# Side-chain substitutions in an antibody Fv against a Helicobacter DUF2018 family protein

The target was a DUF2018 family protein from Helicobacter: MDIFFEGTPLDKWKEIILNASPTLVGLELEALLERVAVYEALLEAQNIDIESAFKQYYFDEANKEILSAAKNNLAIDSMAKILGNYE

The starting Fv (each chain numbered sequentially; H: marks heavy, L: light, and target residues have no prefix) was: VH: EVQLVQSGAEVKKPGSSVKVSCKASGYGFRVSSISWVRQAPGQGLEWMGEIIIIIDMAYYAQKFQGRVTITADESTSTAYMELSSLRSEDTAVYYCARLILSIDNIHYWGQGTLVTVSS VL: NFMLTQPHSVSESPGKTVTISCTRSSGSIRSSFVQWYQQRPGSAPTTVIYRYSERPSGVPDRFSGSIDSSSNSASLTISGLKTEDEADYYCQSLDLINRHWVFGGGTKLTVL

Predicted complex (target, then binder):
């Protein structure tokens, strides 16, 4: 089944990841992994149990809308890096 | 250099529509968001809406939902704001503000367009 | 869905320091970056601070921005005040849920 509508920025991001230059996508995916690794290191330095904190946040229904909006905003920034730096 | 040049002042009658243009130069247009902000005489800044050019998605302030349409034309590097069903309260200076996504996140402002709504 | 509250006016003498506050009504001030715009009479706004504390090129370093999580506020500080700093100042942040701009009401700075 094809996707007939552009729903969210995240949906468009997935489309771009699958169709843009492998080099530019690769750089962006590595940058995302680096950010996660840095954030985890900073949280561990504060003695936060990352897996427990993640589950508490992720499965709390009060955070669902906030998390969805955050993902969409990150997708916009990611698309700008992939498409704006094409040369 | 980043520049935004807006269309000239307009005088409109109540009930009509106005379409203000905002031509961007400098750096790639497609990586922009363009916001529209108005300022009635003696009043503060009022956000109307924004278009994210990459994804062709517009977001509107609730107050203007249904009356405002924000669009962009990549071939001319120009954004547009159209406000319909004009009232005297819509008399204001209308500004465009450009954000170049993924760069320094600095908003650059157009010079403003005075729209006067009178009979 | 939040408001940004600024004092209506502030005044101070040339050479002195002024601080303009911007208090967020709900949600954390840290949730979304705060920008500051300067608007001189008859002119378009210009950005003097973005991302809480960053200065665009060409903005003097006597302009600085900060946040205070305990009061849930951002602040614009202008040291070494000059008469040319007399303007309206607006803070602005993004409602990340709806992706809407929120402006403060504006602060008129008078340099006496």
């Amino acid at each position: 089944m094809d996707i007939f509508f552009e729903g969210t920025p995240l949906d468009k991001w997935k489309e771009i990841i699958l169709n843009a230059s492998p080099t530019l996508v690769g750089l962006e995916l590595e940058a995302l992994l680096e950010r996660v690794a840095v954030y985890e290191a900073l949280l561990e330095a504060q003695n936060i149990d990352i897996e427990s904190a993640f589950k508490q946040y992720y499965f709390d229904e009060a955070n669902k809308e906030i998390l969805s909006a955050a993902k969409n905003n990150l997708a916009i920034d990611s698309m700008a890096k992939i498409l704006g730096n094409y040369e | 250099e980043v520049q935004l040049v807006q269309s000239g002042a307009e005088v409109k009658k109540p009930g009509s529509s106005v379409k203000v243009s905002c031509k961007a130069s400098g750096y790639g247009f497609r990586v922009s968001s363009i916001s529209w902000v108005r300022q009635a005489p003696g009043q503060g800044l009022e956000w109307m809406g924004e278009i994210i050019i990459i994804i062709d998605m517009a977001y509107y302030a609730q107050k203007f939902q249904g009356r405002v349409t924000i669009t962009a034309d990549e071939s001319t590097s120009t954004a547009y704001m159209e406000l319909s069903s004009l009232r005297s309260e819509d008399t204001a200076v209308y500004y465009c503000a450009r954000l170049i996504l993924s760069i320094d996140n600095i908003h650059y402002w157009g010079q403003g367009t005075l729209v006067t709504v009178s009979s | 869905n939040f408001m940004l509250t600024q004092p209506h006016s502030v005044s101070e003498s040339p050479g002195k320091t002024v601080t303009i506050s911007c208090t967020r009504s709900s949600g954390s001030i840290r949730s979304s970056f705060v920008q500051w715009y300067q608007q001189r009479p008859g002119s378009a706004p210009t950005t003097v601070i973005y991302r809480y504390s960053e200065r665009p090129s060409g903005v003097p370093d006597r302009f600085s921005g900060s946040i205070d999580s305990s009061s849930n506020s951002a602040s614009l500080t202008i040291s070494g005040l000059k008469t040319e700093d007399e303007a309206d100042y607006y803070c602005q942040s993004l409602d990340l849920i709806n992706r809407h701009w929120v402006f403060g009401g504006g602060t008129k700075l008078t340099v006496l």

All structures, and all gains, losses and neutral effects on binding, were computed rather than measured.

## 1. H:Y27S, H:I52A, H:Y59I and L:R99M

Placed in the starting Fv, the first template, H:Y27S, H:I52A, H:Y59I and L:R99M seemed highly unfavorable to predicted binding. L:R99 had hydrogen-bonded to N73 and packed against I76, whereas the heavy-chain residues had only grazed the target. The arginine was therefore a plausible source of the loss, but the mutant had no reliable pose to examine.

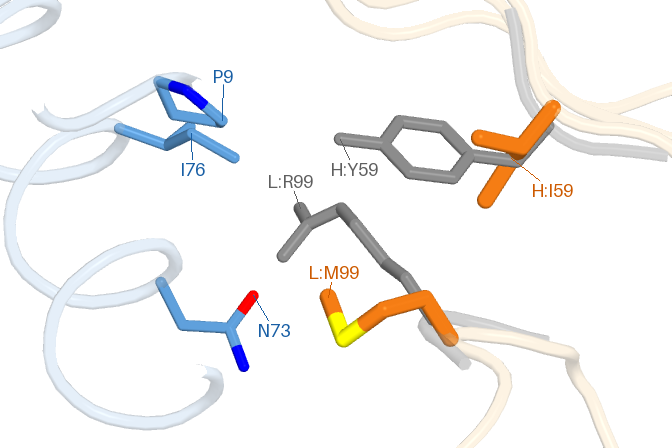
L:R99M and H:Y59I are overlaid on the template's pose near P9, N73 and I76, with old side chains gray, new ones orange and target residues blue. In every panel, a dashed line is a polar contact in that particular model; the text counts only contacts that most of the models share.

## 2. H:S102G and H:N105H

Judged against the template, the mutant with H:S102G and H:N105H had a modelled hold neither firmer nor looser. In CDR-H3, H:S102 had rested on A80, while glycine, lacking a side chain, only brushed D77, A80 and K81. Neither residue at H:105 made a lasting contact. The template was retained.

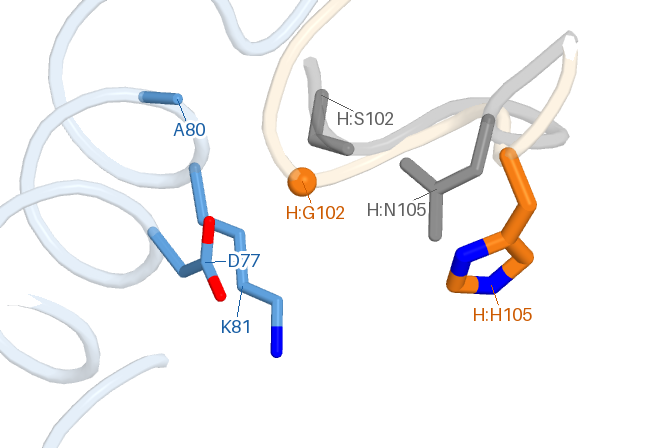
H:S102G and H:N105H are shown with D77, A80 and K81.

## 3. H:I54F

The predicted effect of H:I54F on binding was positive. In CDR-H2, isoleucine had covered M79 and A80; phenylalanine also reached I76 and L83. The broad ring probably buried more of this nonpolar helical face, outweighing the lost packing of H:S102 against A80. This mutant became the template.

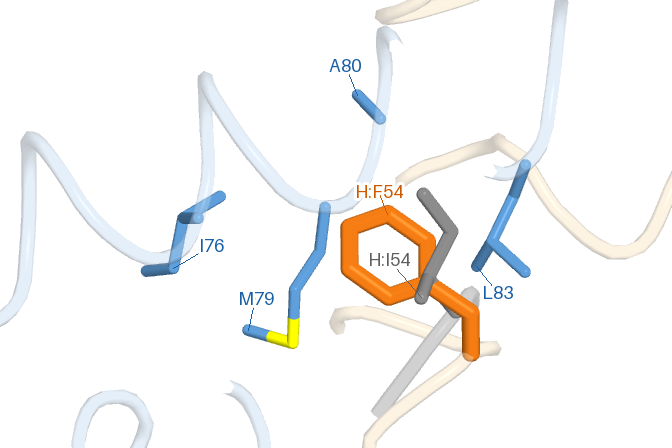
H:I54F is shown with I76, M79, A80 and L83.

## 4. H:F54V, H:M57L, H:S102D and L:I97S

H:F54V, H:M57L, H:S102D and L:I97S were assessed together, and the computed verdict was a large loss. No dependable pose emerged. The mutant gave up the aromatic ring, the methionine lying against T8 and P9, and the isoleucine against E65 and I66, while adding a charge at a position near A80. Any of these changes could have contributed.

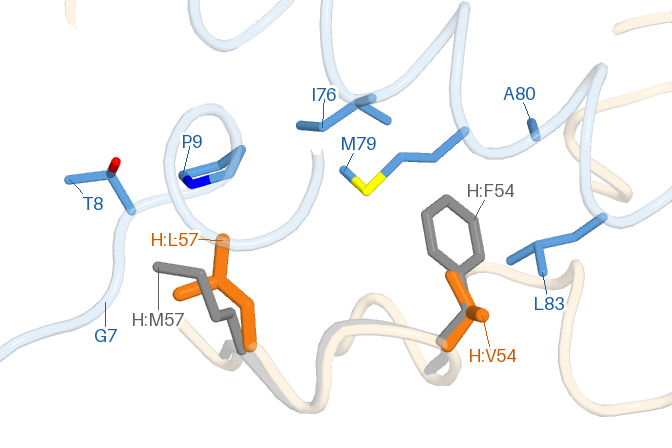
H:F54V and H:M57L are overlaid on the template's pose near T8, P9, I76, M79, A80 and L83.

## 5. H:I55W

Versus the template, H:I55W was predicted to bind far worse. This CDR-H2 isoleucine had nestled among P9, K12, I76 and M79, where two helical segments met. The tryptophan mutant could not be placed with confidence, suggesting that the site was too confined for a rigid indole.

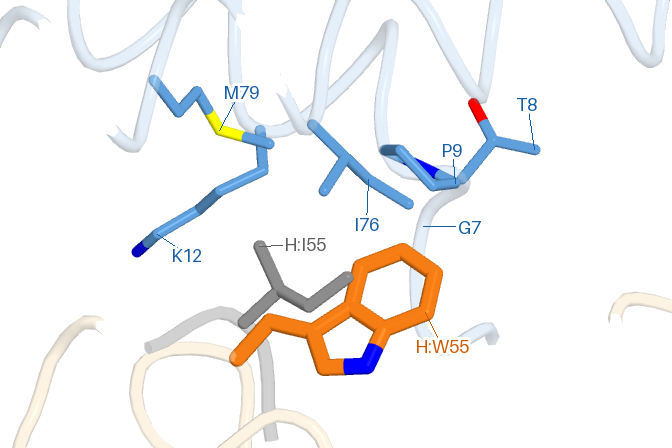
H:I55W is shown with G7, T8, P9, K12, I76 and M79.

## 6. H:I55Y

Given H:I55Y, predicted binding dropped. Tyrosine hydrogen-bonded to the G7 backbone and lay against T8, P9 and K12, but gave up isoleucine's packing with I76 and M79. The pose shifted, and H:V31 lost its contact with A80, as did H:M57 with P9. The new hydrogen bond apparently did not repay the cost of accommodating a ring.

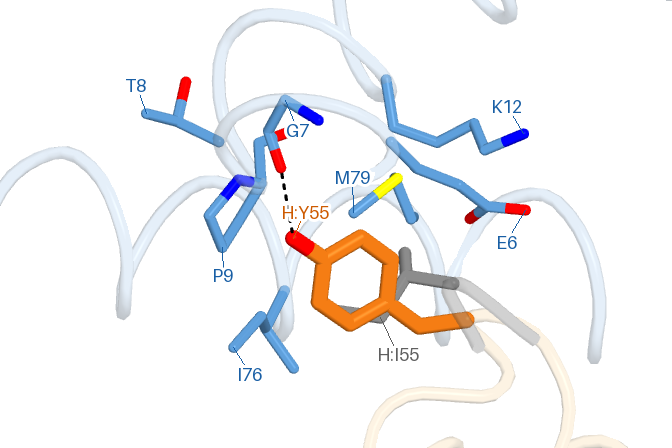
H:I55Y is shown with G7, T8, P9, K12, I76 and M79.

## 7. H:R30L, H:I52W, H:I55M and L:L96E

In the template, H:R30L, H:I52W, H:I55M and L:L96E appeared strongly unfavorable to computed binding. H:L30 settled against L83, and H:W52 and H:M55 kept their predecessors' partners. In CDR-L3, however, L:E96 lacked the backbone hydrogen bond that leucine had made to N73, and elsewhere H:F54 lost its packing against A80. These losses may have mattered, although no single substitution could be blamed.

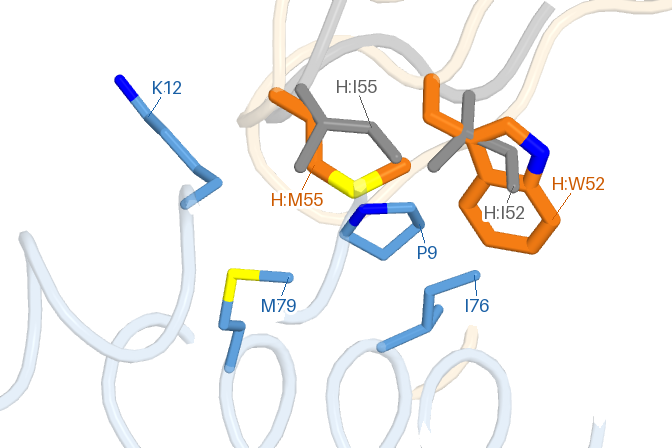
H:I55M and H:I52W are shown with P9, K12, I76 and M79.

## 8. H:I55E and H:L101F

With H:I55E and H:L101F, the modelled hold was looser than the template's. Glutamate kept P9 but abandoned K12, I76 and M79, forming no salt bridge with the lysine. H:F101 packed against A80, which leucine had only skimmed, and H:R30 gained L83. The cost of a carboxylate in a largely nonpolar site probably outweighed these additions.

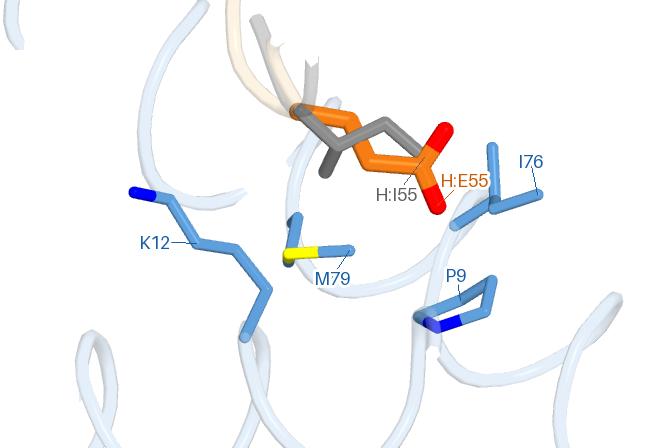
H:I55E is shown with P9, K12, I76 and M79.

## 9. H:I103E and H:N105H

The computed effect of H:I103E with H:N105H on binding was positive. Neither CDR-H3 position touched the target consistently, before or after. H:S102 regained its packing against A80 while H:V31 lost its own, an exchange that did not explain the gain. Both substitutions entered the template.

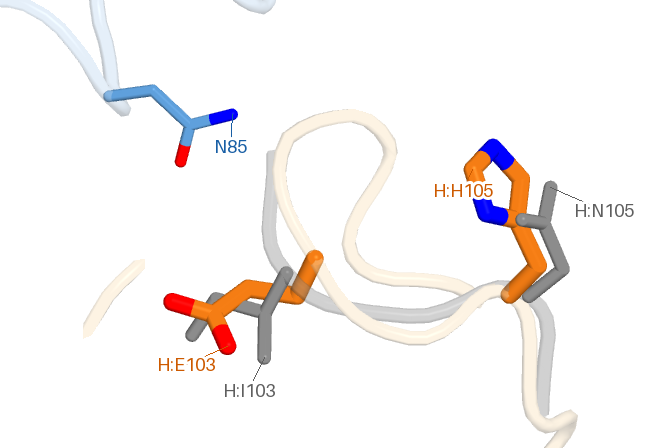
H:I103E and H:N105H are shown with N85.

## 10. L:R99I

L:R99I was assessed alone, and the predicted verdict was a large loss. The CDR-L3 arginine had both hydrogen-bonded to N73 and leaned on I76; with isoleucine, no credible pose remained. A short, branched hydrocarbon offers neither arginine's reach nor its hydrogen-bond donors, and either deficit could have undone the interface.

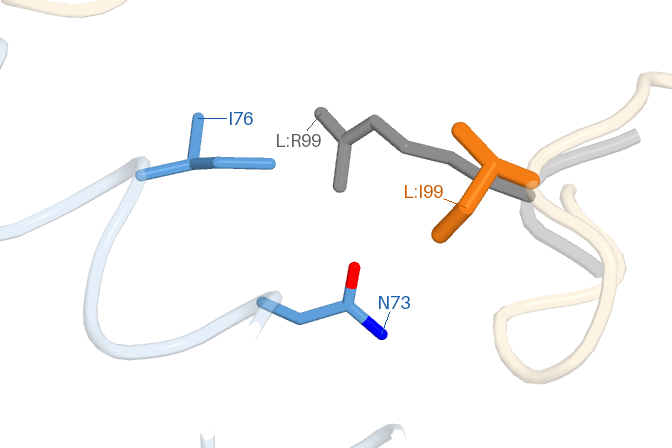
L:R99I is overlaid on the template's pose near N73 and I76.

## 11. H:V31I, H:L101G, H:S102D and L:R99K

Versus the template, the mutant carrying H:V31I, H:L101G, H:S102D and L:R99K was expected to bind far worse. Its pose was uncertain. H:V31 had lain against L83 and G84, H:L101 had grazed I76 and A80, and H:S102 had rested on A80. Lysine preserved the charge of L:R99 but perhaps not its bond to N73, although the other substitutions could equally have been responsible.

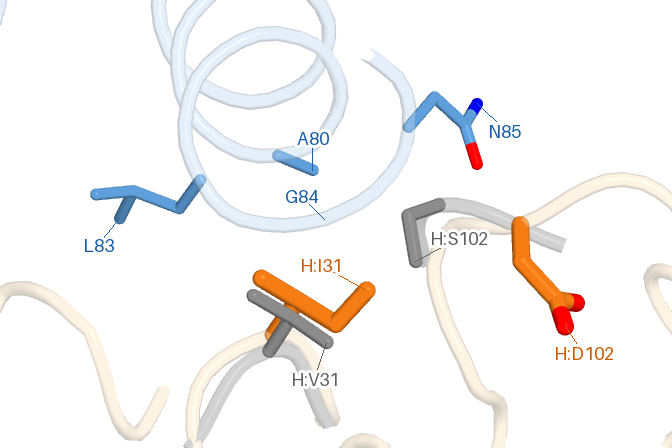
H:V31I and H:S102D are overlaid on the template's pose near A80, L83, G84 and N85.

## 12. H:A58I and L:L96S

Given H:A58I and L:L96S, computed binding fell sharply. Position H:58 made no steady contact in either form, and L:S96 kept the backbone hydrogen bond to N73. Packing was lost elsewhere, between H:F54 and I76 and between H:I55 and P9. An indirect disturbance of CDR-H2 was possible, but contacts at the substituted positions left the loss unexplained.

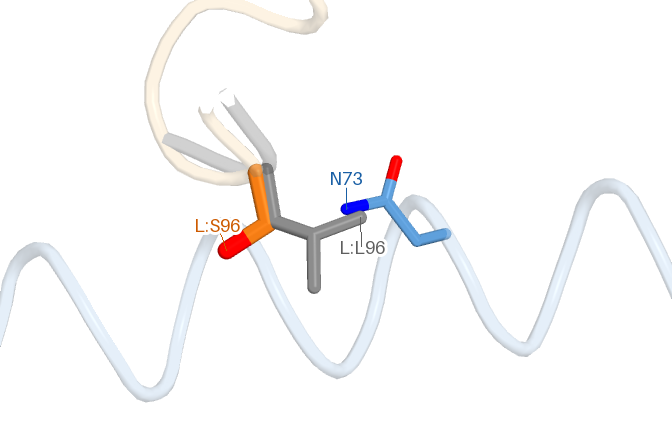
L:L96S is shown with N73.

## 13. H:I55L

Placed in the template, H:I55L seemed inconsequential for predicted binding. Leucine kept P9, K12 and M79 and added I76, which isoleucine no longer packed against in this template. The site apparently accepted either branching pattern in an aliphatic side chain of this size. The template kept isoleucine.

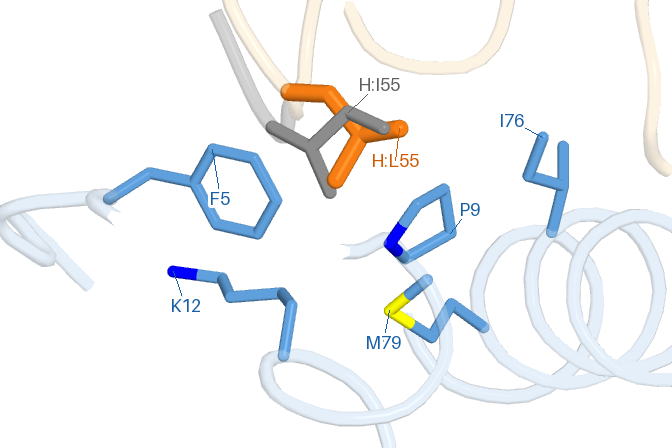
H:I55L is shown with F5, P9, K12, I76 and M79.

## 14. H:I55L, H:Y59N, H:S102G and H:H107P

Judged against the template, the mutant with H:I55L, H:Y59N, H:S102G and H:H107P had a firmer modelled hold. H:G102 traded serine's packing against A80 for a backbone hydrogen bond to D77, and H:H105 bonded to the same aspartate. H:V31 gained packing with A80, and L:L96 with N73. H:L55 kept K12 and M79 but not P9, while H:N59 and H:P107 made no lasting contact.

Glycine's flexibility may have let CDR-H3 turn toward D77. However, H:G102 and H:H105 together had been neutral in mutant 2, so the surrounding sequence probably mattered. All four substitutions entered the template.

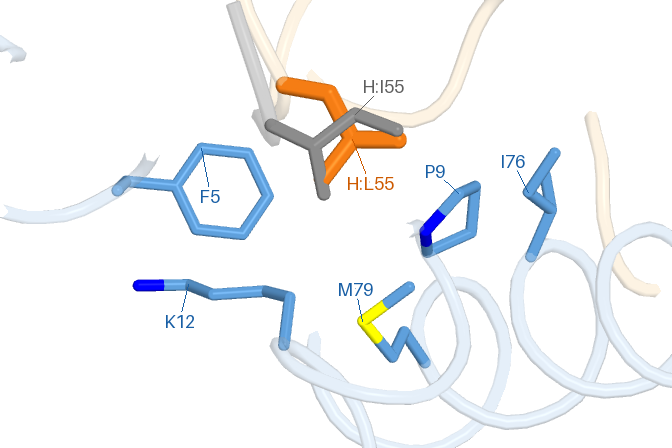
H:I55L is shown with F5, P9, K12, I76 and M79.

## 15. H:V31I, H:N59Y, H:G102S and H:H105N

The predicted effect of H:V31I, H:N59Y, H:G102S and H:H105N on binding was negative. Both hydrogen bonds to D77 disappeared and the pose shifted. H:S102 returned to A80, H:I31 exchanged A80 for G84, H:Y59 brushed P9 and I76, and L:L96 lost its packing with N73. H:L55 gained P9 and I76 without rescuing the mutant. The result supported a role for the D77 bonds but did not isolate it.

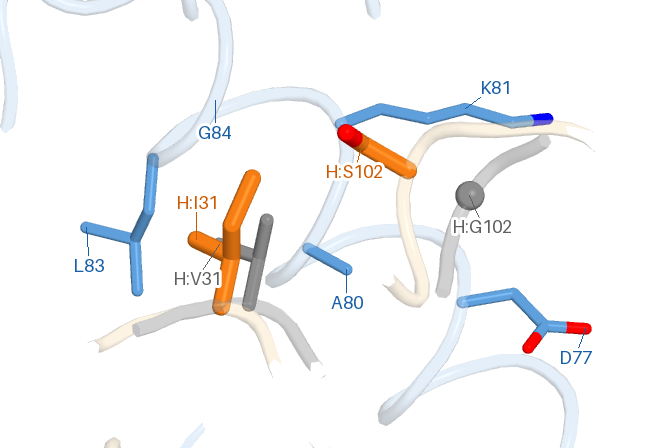
H:V31I and H:G102S are shown with D77, A80, K81, L83 and G84.

## 16. H:F54I, H:L55I, H:N59Y and L:S32G

For H:F54I, H:L55I, H:N59Y and L:S32G, the computed verdict was a large loss. H:I54 kept M79 and L83 but not A80, and L:L96 no longer packed against N73. H:I55 added P9, H:Y59 made only glancing contacts, and L:32 had no steady partner in either form. Removal of the H:F54 ring was a likely contributor, given mutant 3, though perhaps not the only one.

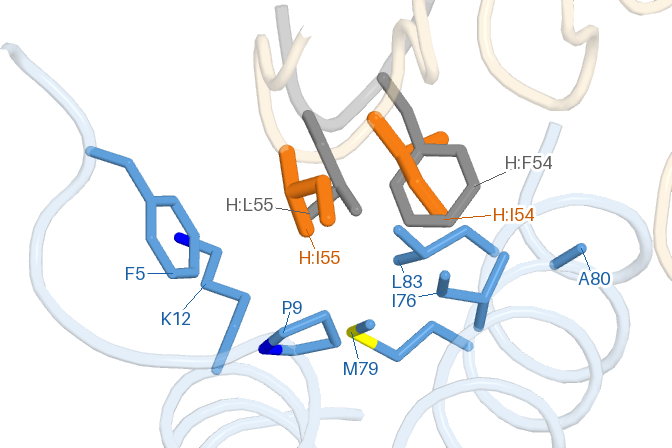
H:L55I and H:F54I are shown with P9, K12, I76, M79, A80 and L83.

## 17. H:V31Y and H:F54M

Versus the template, H:V31Y with H:F54M was predicted to bind far worse. In CDR-H1, tyrosine kept valine's partners A80 and L83, added G84 and hydrogen-bonded to the L83 backbone. H:M54 kept M79 and A80 but exchanged L83 for I76. The contacts alone did not account for so large a loss; flexible methionine may have replaced the flat ring poorly, or tyrosine may have crowded the patch they shared.

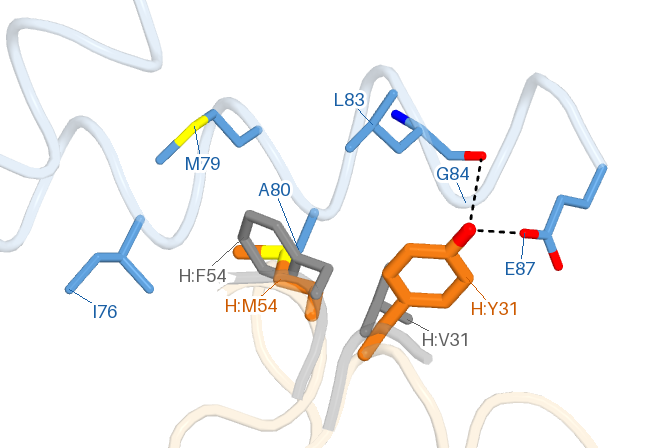
H:V31Y and H:F54M are shown with I76, M79, A80, L83 and G84.

## The resulting Fv and the target's preferences

Mutant 14 was the best overall, with a confidently modelled interface and predicted binding far better than that of the starting Fv. It carried H:I54F, H:I55L, H:Y59N, H:S102G, H:I103E, H:N105H and H:H107P, with the light chain unchanged.

Its sequence was: VH: EVQLVQSGAEVKKPGSSVKVSCKASGYGFRVSSISWVRQAPGQGLEWMGEIIIFLDMANYAQKFQGRVTITADESTSTAYMELSSLRSEDTAVYYCARLILGEDHIPYWGQGTLVTVSS VL: NFMLTQPHSVSESPGKTVTISCTRSSGSIRSSFVQWYQQRPGSAPTTVIYRYSERPSGVPDRFSGSIDSSSNSASLTISGLKTEDEADYYCQSLDLINRHWVFGGGTKLTVL

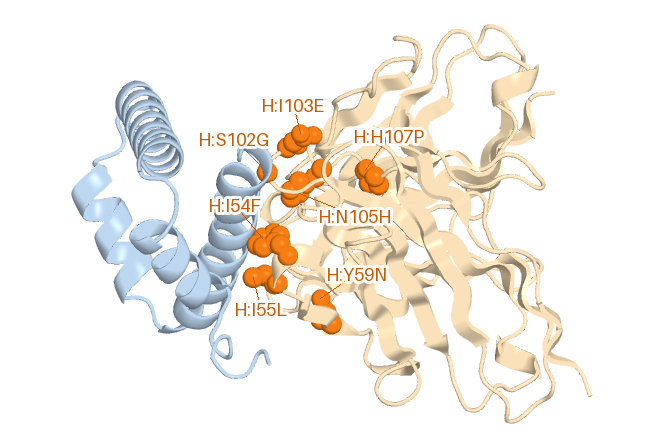
The final complex is shown with the target pale blue, the binder pale orange and side chains differing from the start as orange spheres.

The predictions favored nonpolar cover for the helical face from I76 to L83. Phenylalanine was preferred at H:54, over M79, A80 and L83, supported by H:V31 on A80 and L83, H:I52 on I76 and, on the neighboring segment, H:M57 on P9. At H:55, beside K12 and M79, isoleucine and leucine served about equally.

They also favored hydrogen bonds to the polar residues of that helix. Arginine at L:99 engaged N73 and lay against I76, with L:L96 packed against A70 and N73 and L:I97 against E65 and I66. Glycine at H:102 and histidine at H:105 engaged D77, although their advantage appeared only alongside other substitutions.

The changes most clearly disfavored were large aromatic rings at H:55 and isoleucine in place of L:R99. Acidic residues at H:55, H:102 or L:96, and methionine or lysine at L:99, occurred only in combinations predicted to bind worse, so the case against each was less certain.